# Shaping a nanobody against a glyoxalase-like protein

The starting design is a 120-residue nanobody that rests its three CDR loops and part of its framework against the target, a glyoxalase-like domain-containing protein from a Candidatus Bathyarchaeota archaeon.

Target sequence: MSYRLSDNINIETPNLEEAVQFYSEVLGLRIAEMGNNWAKFDTGKLNLYISRGRTLGPITEFHVEDIEKAKNRLMEKGCTVVRWEGKGKPCYIRDPFGFVFNLWEV

Starting nanobody: QVQLVESGGGLVQAGGSLRLSCAASGFISSSDVYGWYRQAPGKQRELVAAITERGITLYADFVEGRFTISRGNAKNTVYLQMNSLSVEDTAVYYCATVDDGGYKRSKFYWGQGTQVTVSS

This is the structural model for those sequences.
Amino acid sequence: MSYRLSDNINIETPNLEEAVQFYSEVLGLRIAEMGNNWAKFDTGKLNLYISRGRTLGPITEFHVEDIEKAKNRLMEKGCTVVRWEGKGKPCYIRDPFGFVFNLWEV
Amino acid sequence: QVQLVESGGGLVQAGGSLRLSCAASGFISSSDVYGWYRQAPGKQRELVAAITERGITLYADFVEGRFTISRGNAKNTVYLQMNSLSVEDTAVYYCATVDDGGYKRSKFYWGQGTQVTVSS
Repeated sequence: MSYRLSDNINIETPNLEEAVQFYSEVLGLRIAEMGNNWAKFDTGKLNLYISRGRTLGPITEFHVEDIEKAKNRLMEKGCTVVRWEGKGKPCYIRDPFGFVFNLWEV
Repeated sequence: QVQLVESGGGLVQAGGSLRLSCAASGFISSSDVYGWYRQAPGKQRELVAAITERGITLYADFVEGRFTISRGNAKNTVYLQMNSLSVEDTAVYYCATVDDGGYKRSKFYWGQGTQVTVSS
């Protein structure tokens, strides 16, 4: 079972447009893509996403080959599933230390 | 599928104005957002302005109040009014829309682009 850290980080906020302006205008990040419920900043080192939602993050991402097996193994190791809506959608895991990351099947 | 056609680019002297237009056709199954992007030679494509389905606008920092994005009377038409143009604004300008299915579930559609050239 392999977990590969991706170059994607996501943060969630109910105040998407205001957050995008802050990260762009105050923190100087270049907006690469703007959707209705998310934005992507290409920082040259990683991709920072801001998504509309409840305040949550930063959310790192691990790529796995089999998300069901990966999810189940993490639960055996003391993680909990915070959000799971099926393949092709976020799979948020809280680790035993309280930090949340996303699993993404590749 | 969604098709996008830009128009209104051209050659303009510094300090001048241009209005870009984008007409979209086709079907979007979820919420849409329209954006104007630009790409200068040797640079990465970057967002210039976006307008959401609800009419909320967003501008890149370099716009500095000079450009205005708007929707036309038809929901499938967007404009970019560009004022006080400088040589640094020279680029190919692309209209884009997204069928926004949420984080990592969205599909982008791009126009062919229209050239804007600002002479000093």

Numbering runs sequentially along each chain and follows no antibody scheme. Target residues are labelled as such, and all others belong to the nanobody.

The framework lies along target Arg30 to Met34, CDR1 meets target Gly35 and Asn36, and CDR2 reaches the helix bearing target Glu17 and Val20. CDR3 spreads over the strands carrying target Trp38, Tyr49, Glu61 and Trp104.

Every structure and binding effect here is computed, and none is measured. Each variant is built from the best design so far, called the template, and compared with it.

## The CDRs around the target's Asn36 loop and nearby strands

Val33 rests on target Gly35 and Asn36, while Ser106 hydrogen-bonds to target Trp38. Would the Val33Leu and Ser106Phe variant be preferred over the template?

Result: No, the template is predicted to bind better. The variant cannot be placed reliably. Both side chains grow, so crowding at either site is plausible.

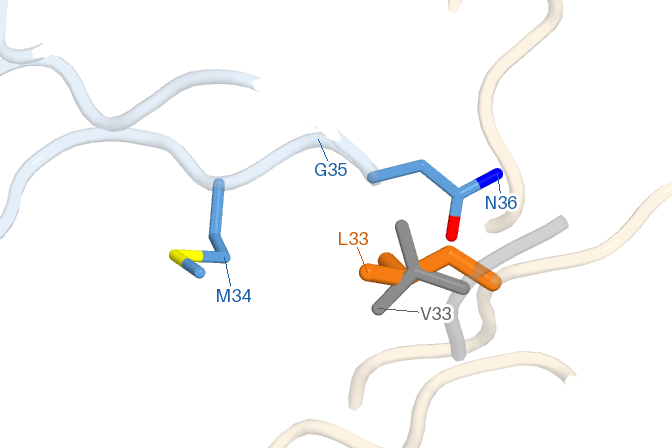
Val33Leu beside target Met34, Gly35 and Asn36, with the old side chain gray, the new one orange and target residues blue. Each close-up shows one of several predicted models, with close polar atoms joined by dashes; the text counts only contacts that most of the models share.

Lys104 forms a salt bridge with target Glu61 and leans on target Trp104. Does Lys104Asn, with Val33Ser beside target Gly35, make a better binder?

Result: No, its predicted binding is about the same. Ser33 only grazes the loop, and Asn104 moves to target Tyr49. New contacts, including a hydrogen bond from Glu53 to target Asn36, may offset the lost salt bridge.

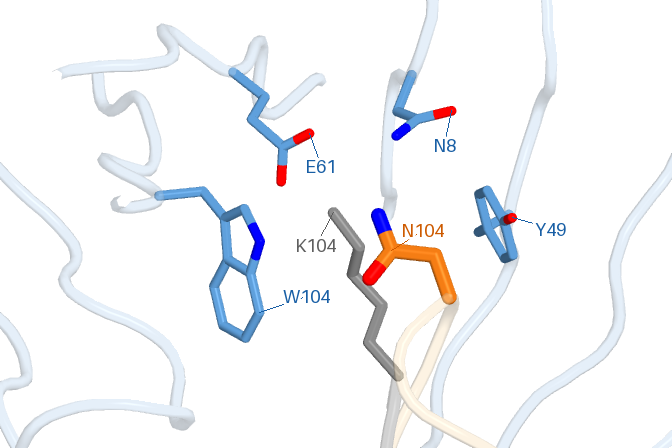
Lys104Asn with target Tyr49, Glu61 and Trp104.

Thr57 and Tyr59, in CDR2, make no lasting contact with the target. Do Thr57Leu and Tyr59Trp improve binding?

Result: No, computed binding stays about the same. Leu57 remains out of contact and Trp59 just brushes target Gln21, so the added hydrophobic surface probably has little to bury itself against.

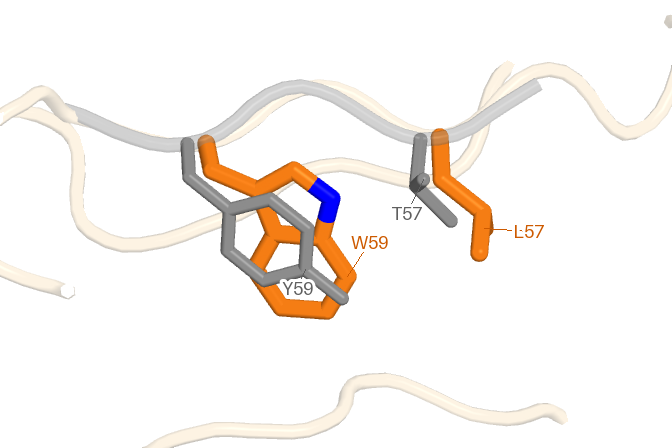
Thr57Leu and Tyr59Trp, with no target residue near enough to draw.

Asp100 hydrogen-bonds to target Trp38 and the backbone of target Asn36 and Asn37. Phe108 lies against target Glu33 and Trp38. Is the Asp100Gln and Phe108Leu variant expected to keep, gain or lose binding?

Result: It is expected to lose binding, and no dependable pose emerges. Glutamine may fit the loop less well than the short carboxylate, or the aromatic ring may be missed.

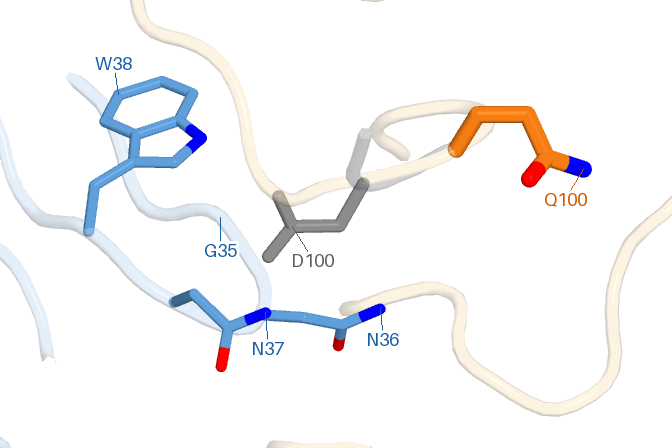
Asp100Gln beside target Gly35, Asn36, Asn37 and Trp38.

Glu53, in CDR2, only skims target Asn36. Is it true that Glu53Asn would impair recognition?

Result: Not true; predicted recognition holds steady. Asn53 settles against target Asn36, suggesting that the negative charge matters little in this template.

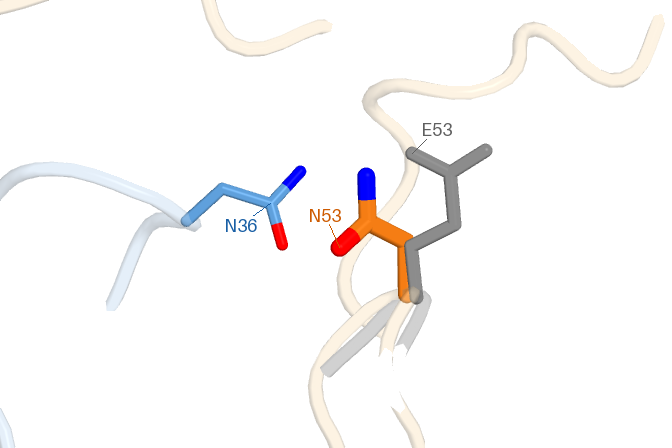
Glu53Asn next to target Asn36.

Tyr103 sits against target Asn10 and Tyr49, and Ser106 bonds to target Trp38. Would the Tyr103Asn and Ser106Pro variant be preferred over the template?

Result: No, neither is predicted to bind better. Asn103 makes a backbone hydrogen bond with target Gly88, and Pro106 still touches target Trp38. Arg105 gains a salt bridge with target Glu61, so a rearranged CDR3 may compensate for the losses.

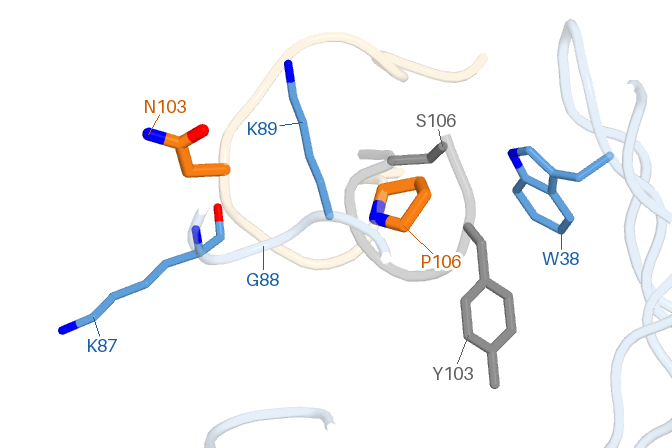
Tyr103Asn and Ser106Pro near target Trp38, Gly88 and Lys89, with the old binder laid onto the new pose.

Asp100 supplies hydrogen bonds from target Asn36 through Trp38. Does Asp100Phe alone make a better binder?

Result: No, a worse one by prediction, with no trustworthy placement. Phenylalanine is bulky and cannot make those bonds, which probably suits this polar loop poorly.

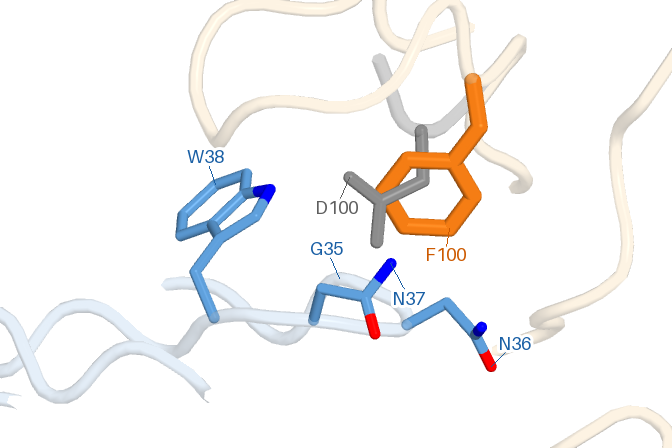
Asp100Phe laid onto the earlier design's pose, beside target Gly35 through Trp38.

## CDR3 across the target's strands

Lys104 pairs with target Glu61, while Arg105 lies against the similarly charged target Lys89. Do Lys104Arg and Arg105Asp improve binding?

Result: Yes, predicted binding goes up, and this variant becomes the template. Arg104 keeps the salt bridge and the contact with target Trp104, Asp105 forms a salt bridge with target Lys89, and Tyr103 gains contact with target Trp38. Turning repulsion into attraction is a likely reason, though the two mutations are not tested separately.

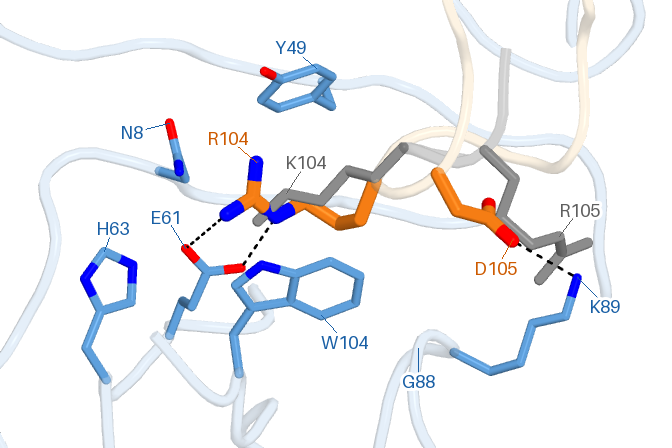
Lys104Arg and Arg105Asp among target Glu61, Lys89 and Trp104.

Tyr103 now touches target Asn10, Trp38, Tyr49 and Pro90, and Phe108 touches target Glu33 and Trp38. Should Tyr103Phe with Phe108Tyr keep, gain or lose binding?

Result: The variant is expected to lose binding. Tyr108 hydrogen-bonds to target Glu33, but both rings leave target Trp38, and framework hydrogen bonds to target Ile31 and Met34 disappear. Removing one hydroxyl and adding another may shift how the nanobody sits.

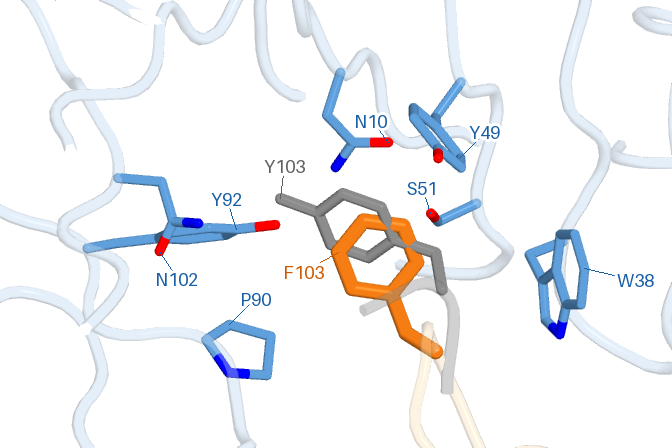
Tyr103Phe with target Asn10, Trp38, Tyr49 and Pro90.

## CDR1 against the target's Gly35

Val33 presses its branched side chain against target Gly35 and Asn36. Is it true that Val33Ala would impair recognition?

Result: Not true; predicted recognition improves greatly, and this variant becomes the template. Ala33 keeps those contacts, while Thr52, Glu53 and the Ser31 backbone gain contacts with target Asn36. Asp100 gives up its earlier hydrogen bonds. The smaller side chain probably lets CDR1 and CDR2 close in on the loop. Serine is also small but brings no gain in the earlier variant, perhaps because it is polar or comes with Lys104Asn.

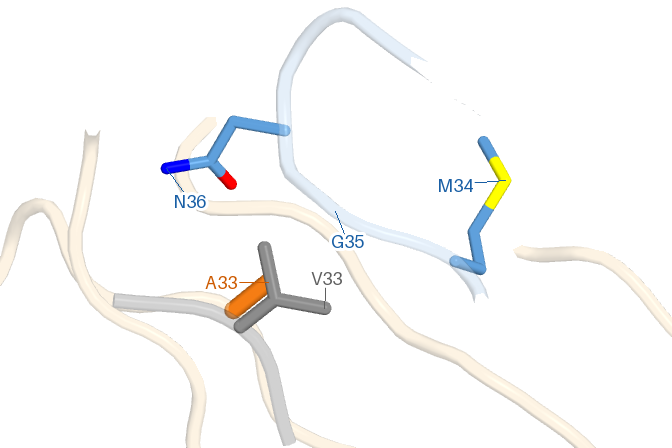
Val33Ala facing target Met34, Gly35 and Asn36.

## CDR3 and its neighbours around the target's Trp38 and Lys89

Arg104 pairs with target Glu61, and Ser106 hydrogen-bonds to target Trp38. Would the Arg104Tyr and Ser106Asp variant be preferred over the template?

Result: No, the template is predicted to bind far better, and the variant's pose is uncertain. Removing a positive charge while adding a negative one may leave CDR3 ill matched to target Glu61.

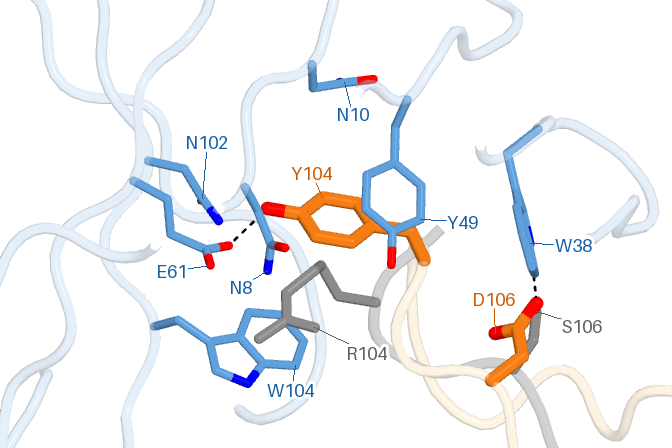
Arg104Tyr and Ser106Asp with target Trp38, Glu61 and Trp104.

Asp105 holds a salt bridge with target Lys89. Does Asp105Tyr make a better binder?

Result: No, a far worse one by prediction. Tyr105 touches target Gly88, Lys89, Pro90 and Trp104 and bonds to the backbone of target Lys89. The salt bridge goes, however, along with framework hydrogen bonds to target Arg30 and Met34. Broader contact apparently cannot replace the charge pair.

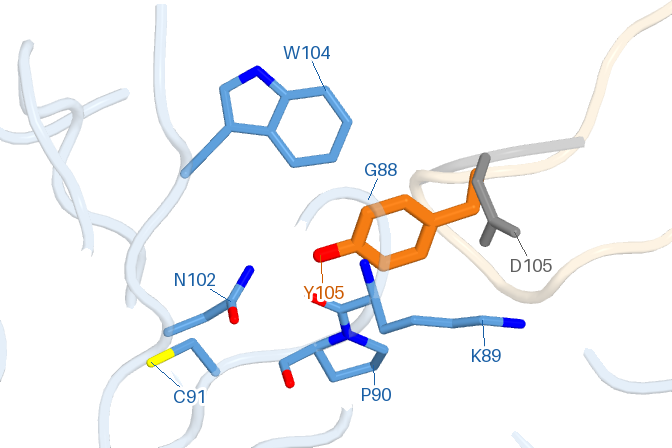
Asp105Tyr beside target Gly88, Lys89, Pro90 and Trp104.

Ser31 bonds through its backbone to target Asn36, and Phe108 covers target Glu33 and Trp38. Do Ser31Gly and Phe108Asn improve binding?

Result: No, computed binding falls sharply. Gly31 keeps the backbone bond, and Asn108 hydrogen-bonds to target Glu33 but leaves target Trp38. The Asp105 salt bridge and Ser106 hydrogen bond also vanish. This points toward position 108, although glycine's flexibility could contribute.

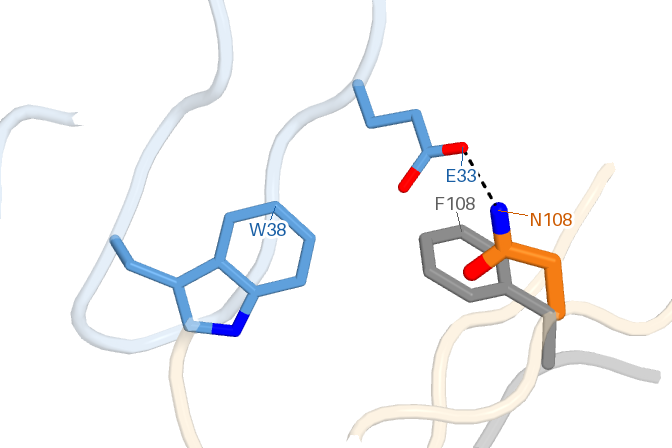
Phe108Asn with target Glu33 and Trp38.

Leu58, in CDR2, rests on target Val20 and Met34. Tyr103 lies against target Asn10, Trp38, Tyr49 and Pro90 and hydrogen-bonds to target Asn102. Should Leu58Val with Tyr103Met keep, gain or lose binding?

Result: A loss is expected. Val58 trades target Val20 for target Ile31. Met103 touches target Trp38, Tyr49 and Ser51 but lacks the hydrogen bond. The shorter reach at 58 and the missing phenol ring at 103 could both matter.

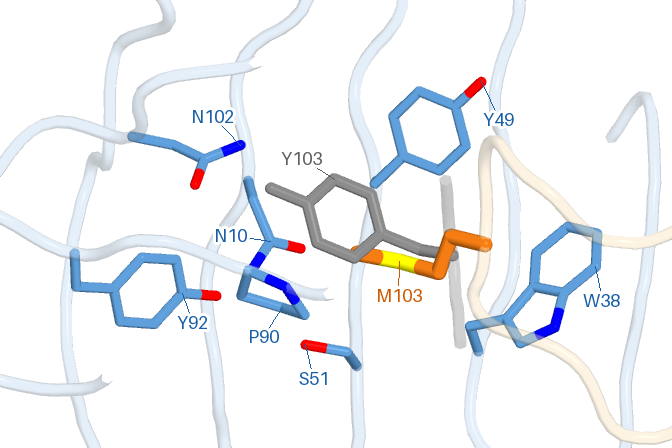
Tyr103Met among target Trp38, Tyr49, Ser51 and Asn102.

In this template Asp100 hydrogen-bonds to target Asn36, while Tyr103 meets target Trp38 and Tyr49. Is it true that Asp100Glu with Tyr103Asp would impair recognition?

Result: True, predicted recognition is severely impaired. Glu100 hardly reaches target Asn36, Asp103 only grazes target Trp38, and the Asp105 salt bridge is lost. A small charged group probably suits these aromatic neighbours poorly, though the longer acid at 100 may share the blame.

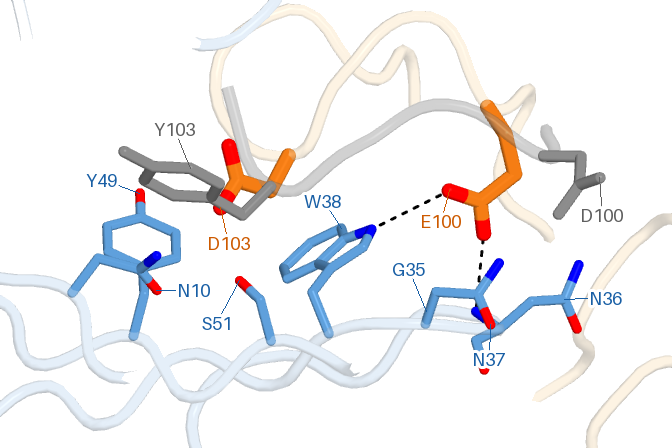
Tyr103Asp and Asp100Glu near target Asn36, Trp38 and Tyr49.

Tyr103 bonds to target Asn102, and its neighbour Arg104 pairs with target Glu61. Would the Tyr103Trp and Arg104Pro variant be preferred over the template?

Result: No, the template is predicted to bind better. Trp103 spreads widely over the strands and hydrogen-bonds to target Tyr92. Pro104 still touches target Glu61 and Trp104, but the salt bridges at 104 and 105 are gone, which may outweigh the extra packing.

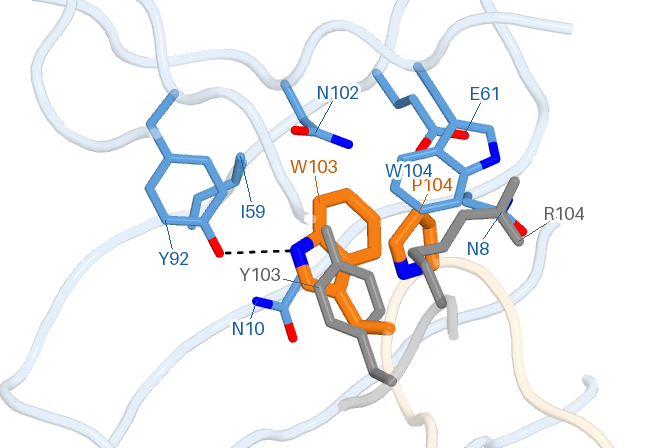
Tyr103Trp and Arg104Pro with target Glu61, Tyr92, Asn102 and Trp104.

The Ser31 backbone bonds to target Asn36, and Gly101 lightly touches target Trp38. Do Ser31Arg and Gly101Asp make a better binder?

Result: No, the computed binding is far worse. Arg31 keeps the backbone bond, and Asp101 finds no steady partner. Asp100 loses its bond to target Asn36, while Tyr103 leaves target Trp38 and Tyr49. Glycine may permit a CDR3 shape that aspartate disfavors, but an effect of Arg31 cannot be excluded.

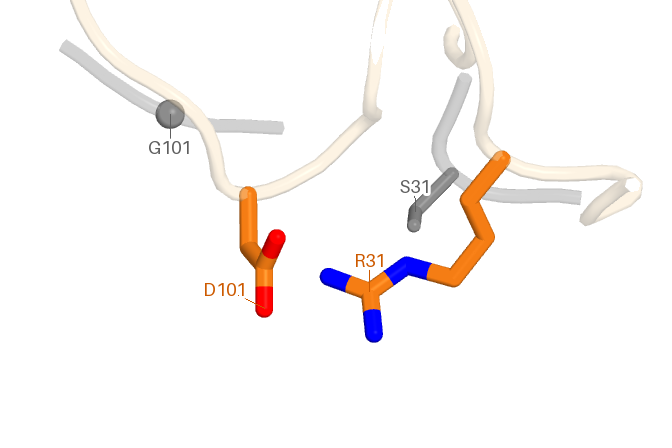
Ser31Arg and Gly101Asp, with no target residue close enough to show.

## CDR2 and the return of CDR3

Leu58 touches target Val20 and Met34, and Phe108 touches target Glu33 and Trp38. Do Leu58Phe and Phe108Lys improve binding?

Result: Yes, predicted binding rises, and this variant becomes the template. Phe58 keeps leucine's contacts and adds target Glu17, while Lys108 forms a salt bridge with target Glu33. Val98 now meets target Gly35 and Trp38, perhaps standing in for the lost ring, although some framework contacts go. Fuller packing, the new charge pair or both could explain the gain.

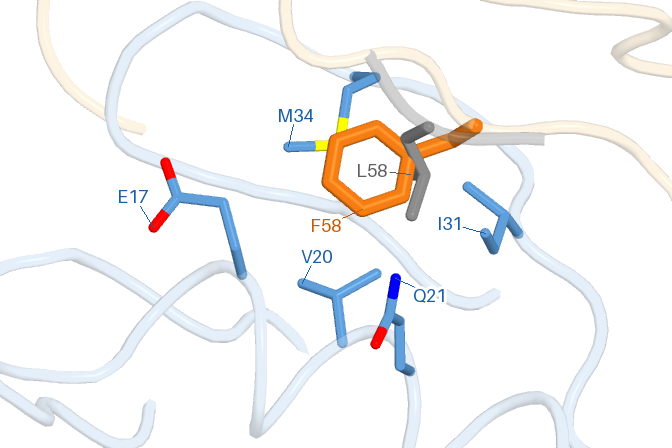
Leu58Phe against target Glu17, Val20 and Met34.

Glu53 now bonds to target Asn36 through both side chain and backbone, and Asp105 pairs with target Lys89. Should Glu53Leu with Asp105Tyr keep, gain or lose binding?

Result: The variant is expected to lose binding. Leu53 retains only the backbone bond. Tyr105 hydrogen-bonds to target Asn8 and Glu61 but again forfeits the salt bridge, a likely cost given the result for Asp105Tyr alone.

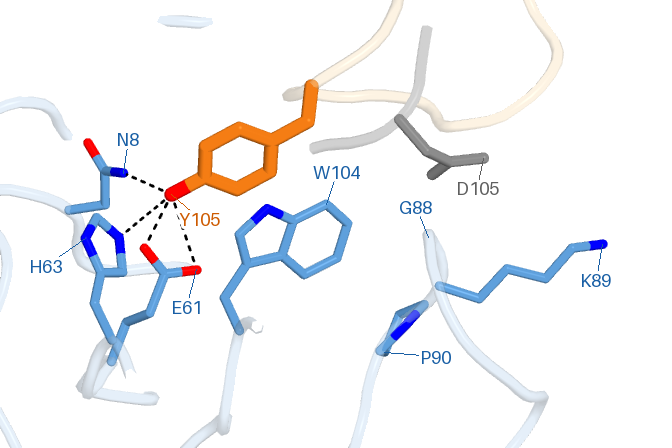
Asp105Tyr with target Asn8, Glu61, Lys89 and Trp104.

## The whole interface

The best design overall carries Val33Ala, Leu58Phe, Lys104Arg, Arg105Asp and Phe108Lys. It is predicted to bind far better than the starting nanobody, and its interface is modelled with confidence.

Final nanobody: QVQLVESGGGLVQAGGSLRLSCAASGFISSSDAYGWYRQAPGKQRELVAAITERGITFYADFVEGRFTISRGNAKNTVYLQMNSLSVEDTAVYYCATVDDGGYRDSKKYWGQGTQVTVSS

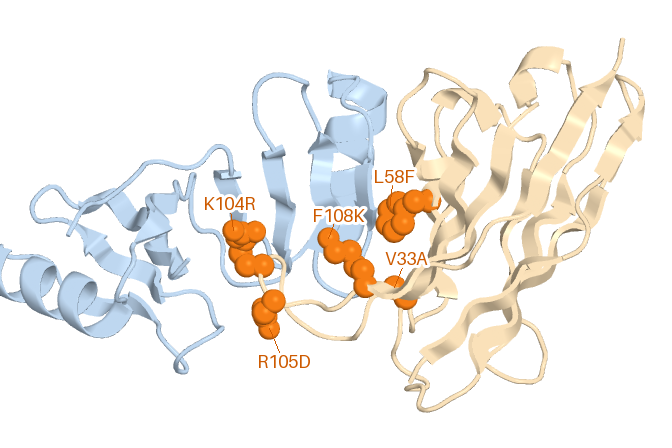
The final complex, with the target pale blue, the nanobody pale orange and the side chains that differ from the start as orange spheres.

The predictions favor a small, nonpolar side chain at position 33, against target Gly35, with Ser31, Glu53 and Asp100 hydrogen-bonding to target Asn36. Alanine at 33 is the only gain traced to a single mutation. They also favor charges that complement the target: Arg104 for target Glu61, Asp105 for target Lys89 and Lys108 for target Glu33, with the most direct support for Asp105. Aromatic rings suit position 58, beside the target's helix, and position 103, where tyrosine meets target Trp38 and Tyr49 and no variant replacing it does better.

The predictions disfavor a bulky hydrophobic group at 100 and trading the salt bridges at 104 and 105 for broader packing. Paired mutations also suggest caution about enlarging Gly101, placing bulk or negative charge at 106, or putting a short neutral side chain at 108. In these models, the target rewards a close fit at its loop and matched charges along CDR3 more than added contact for its own sake.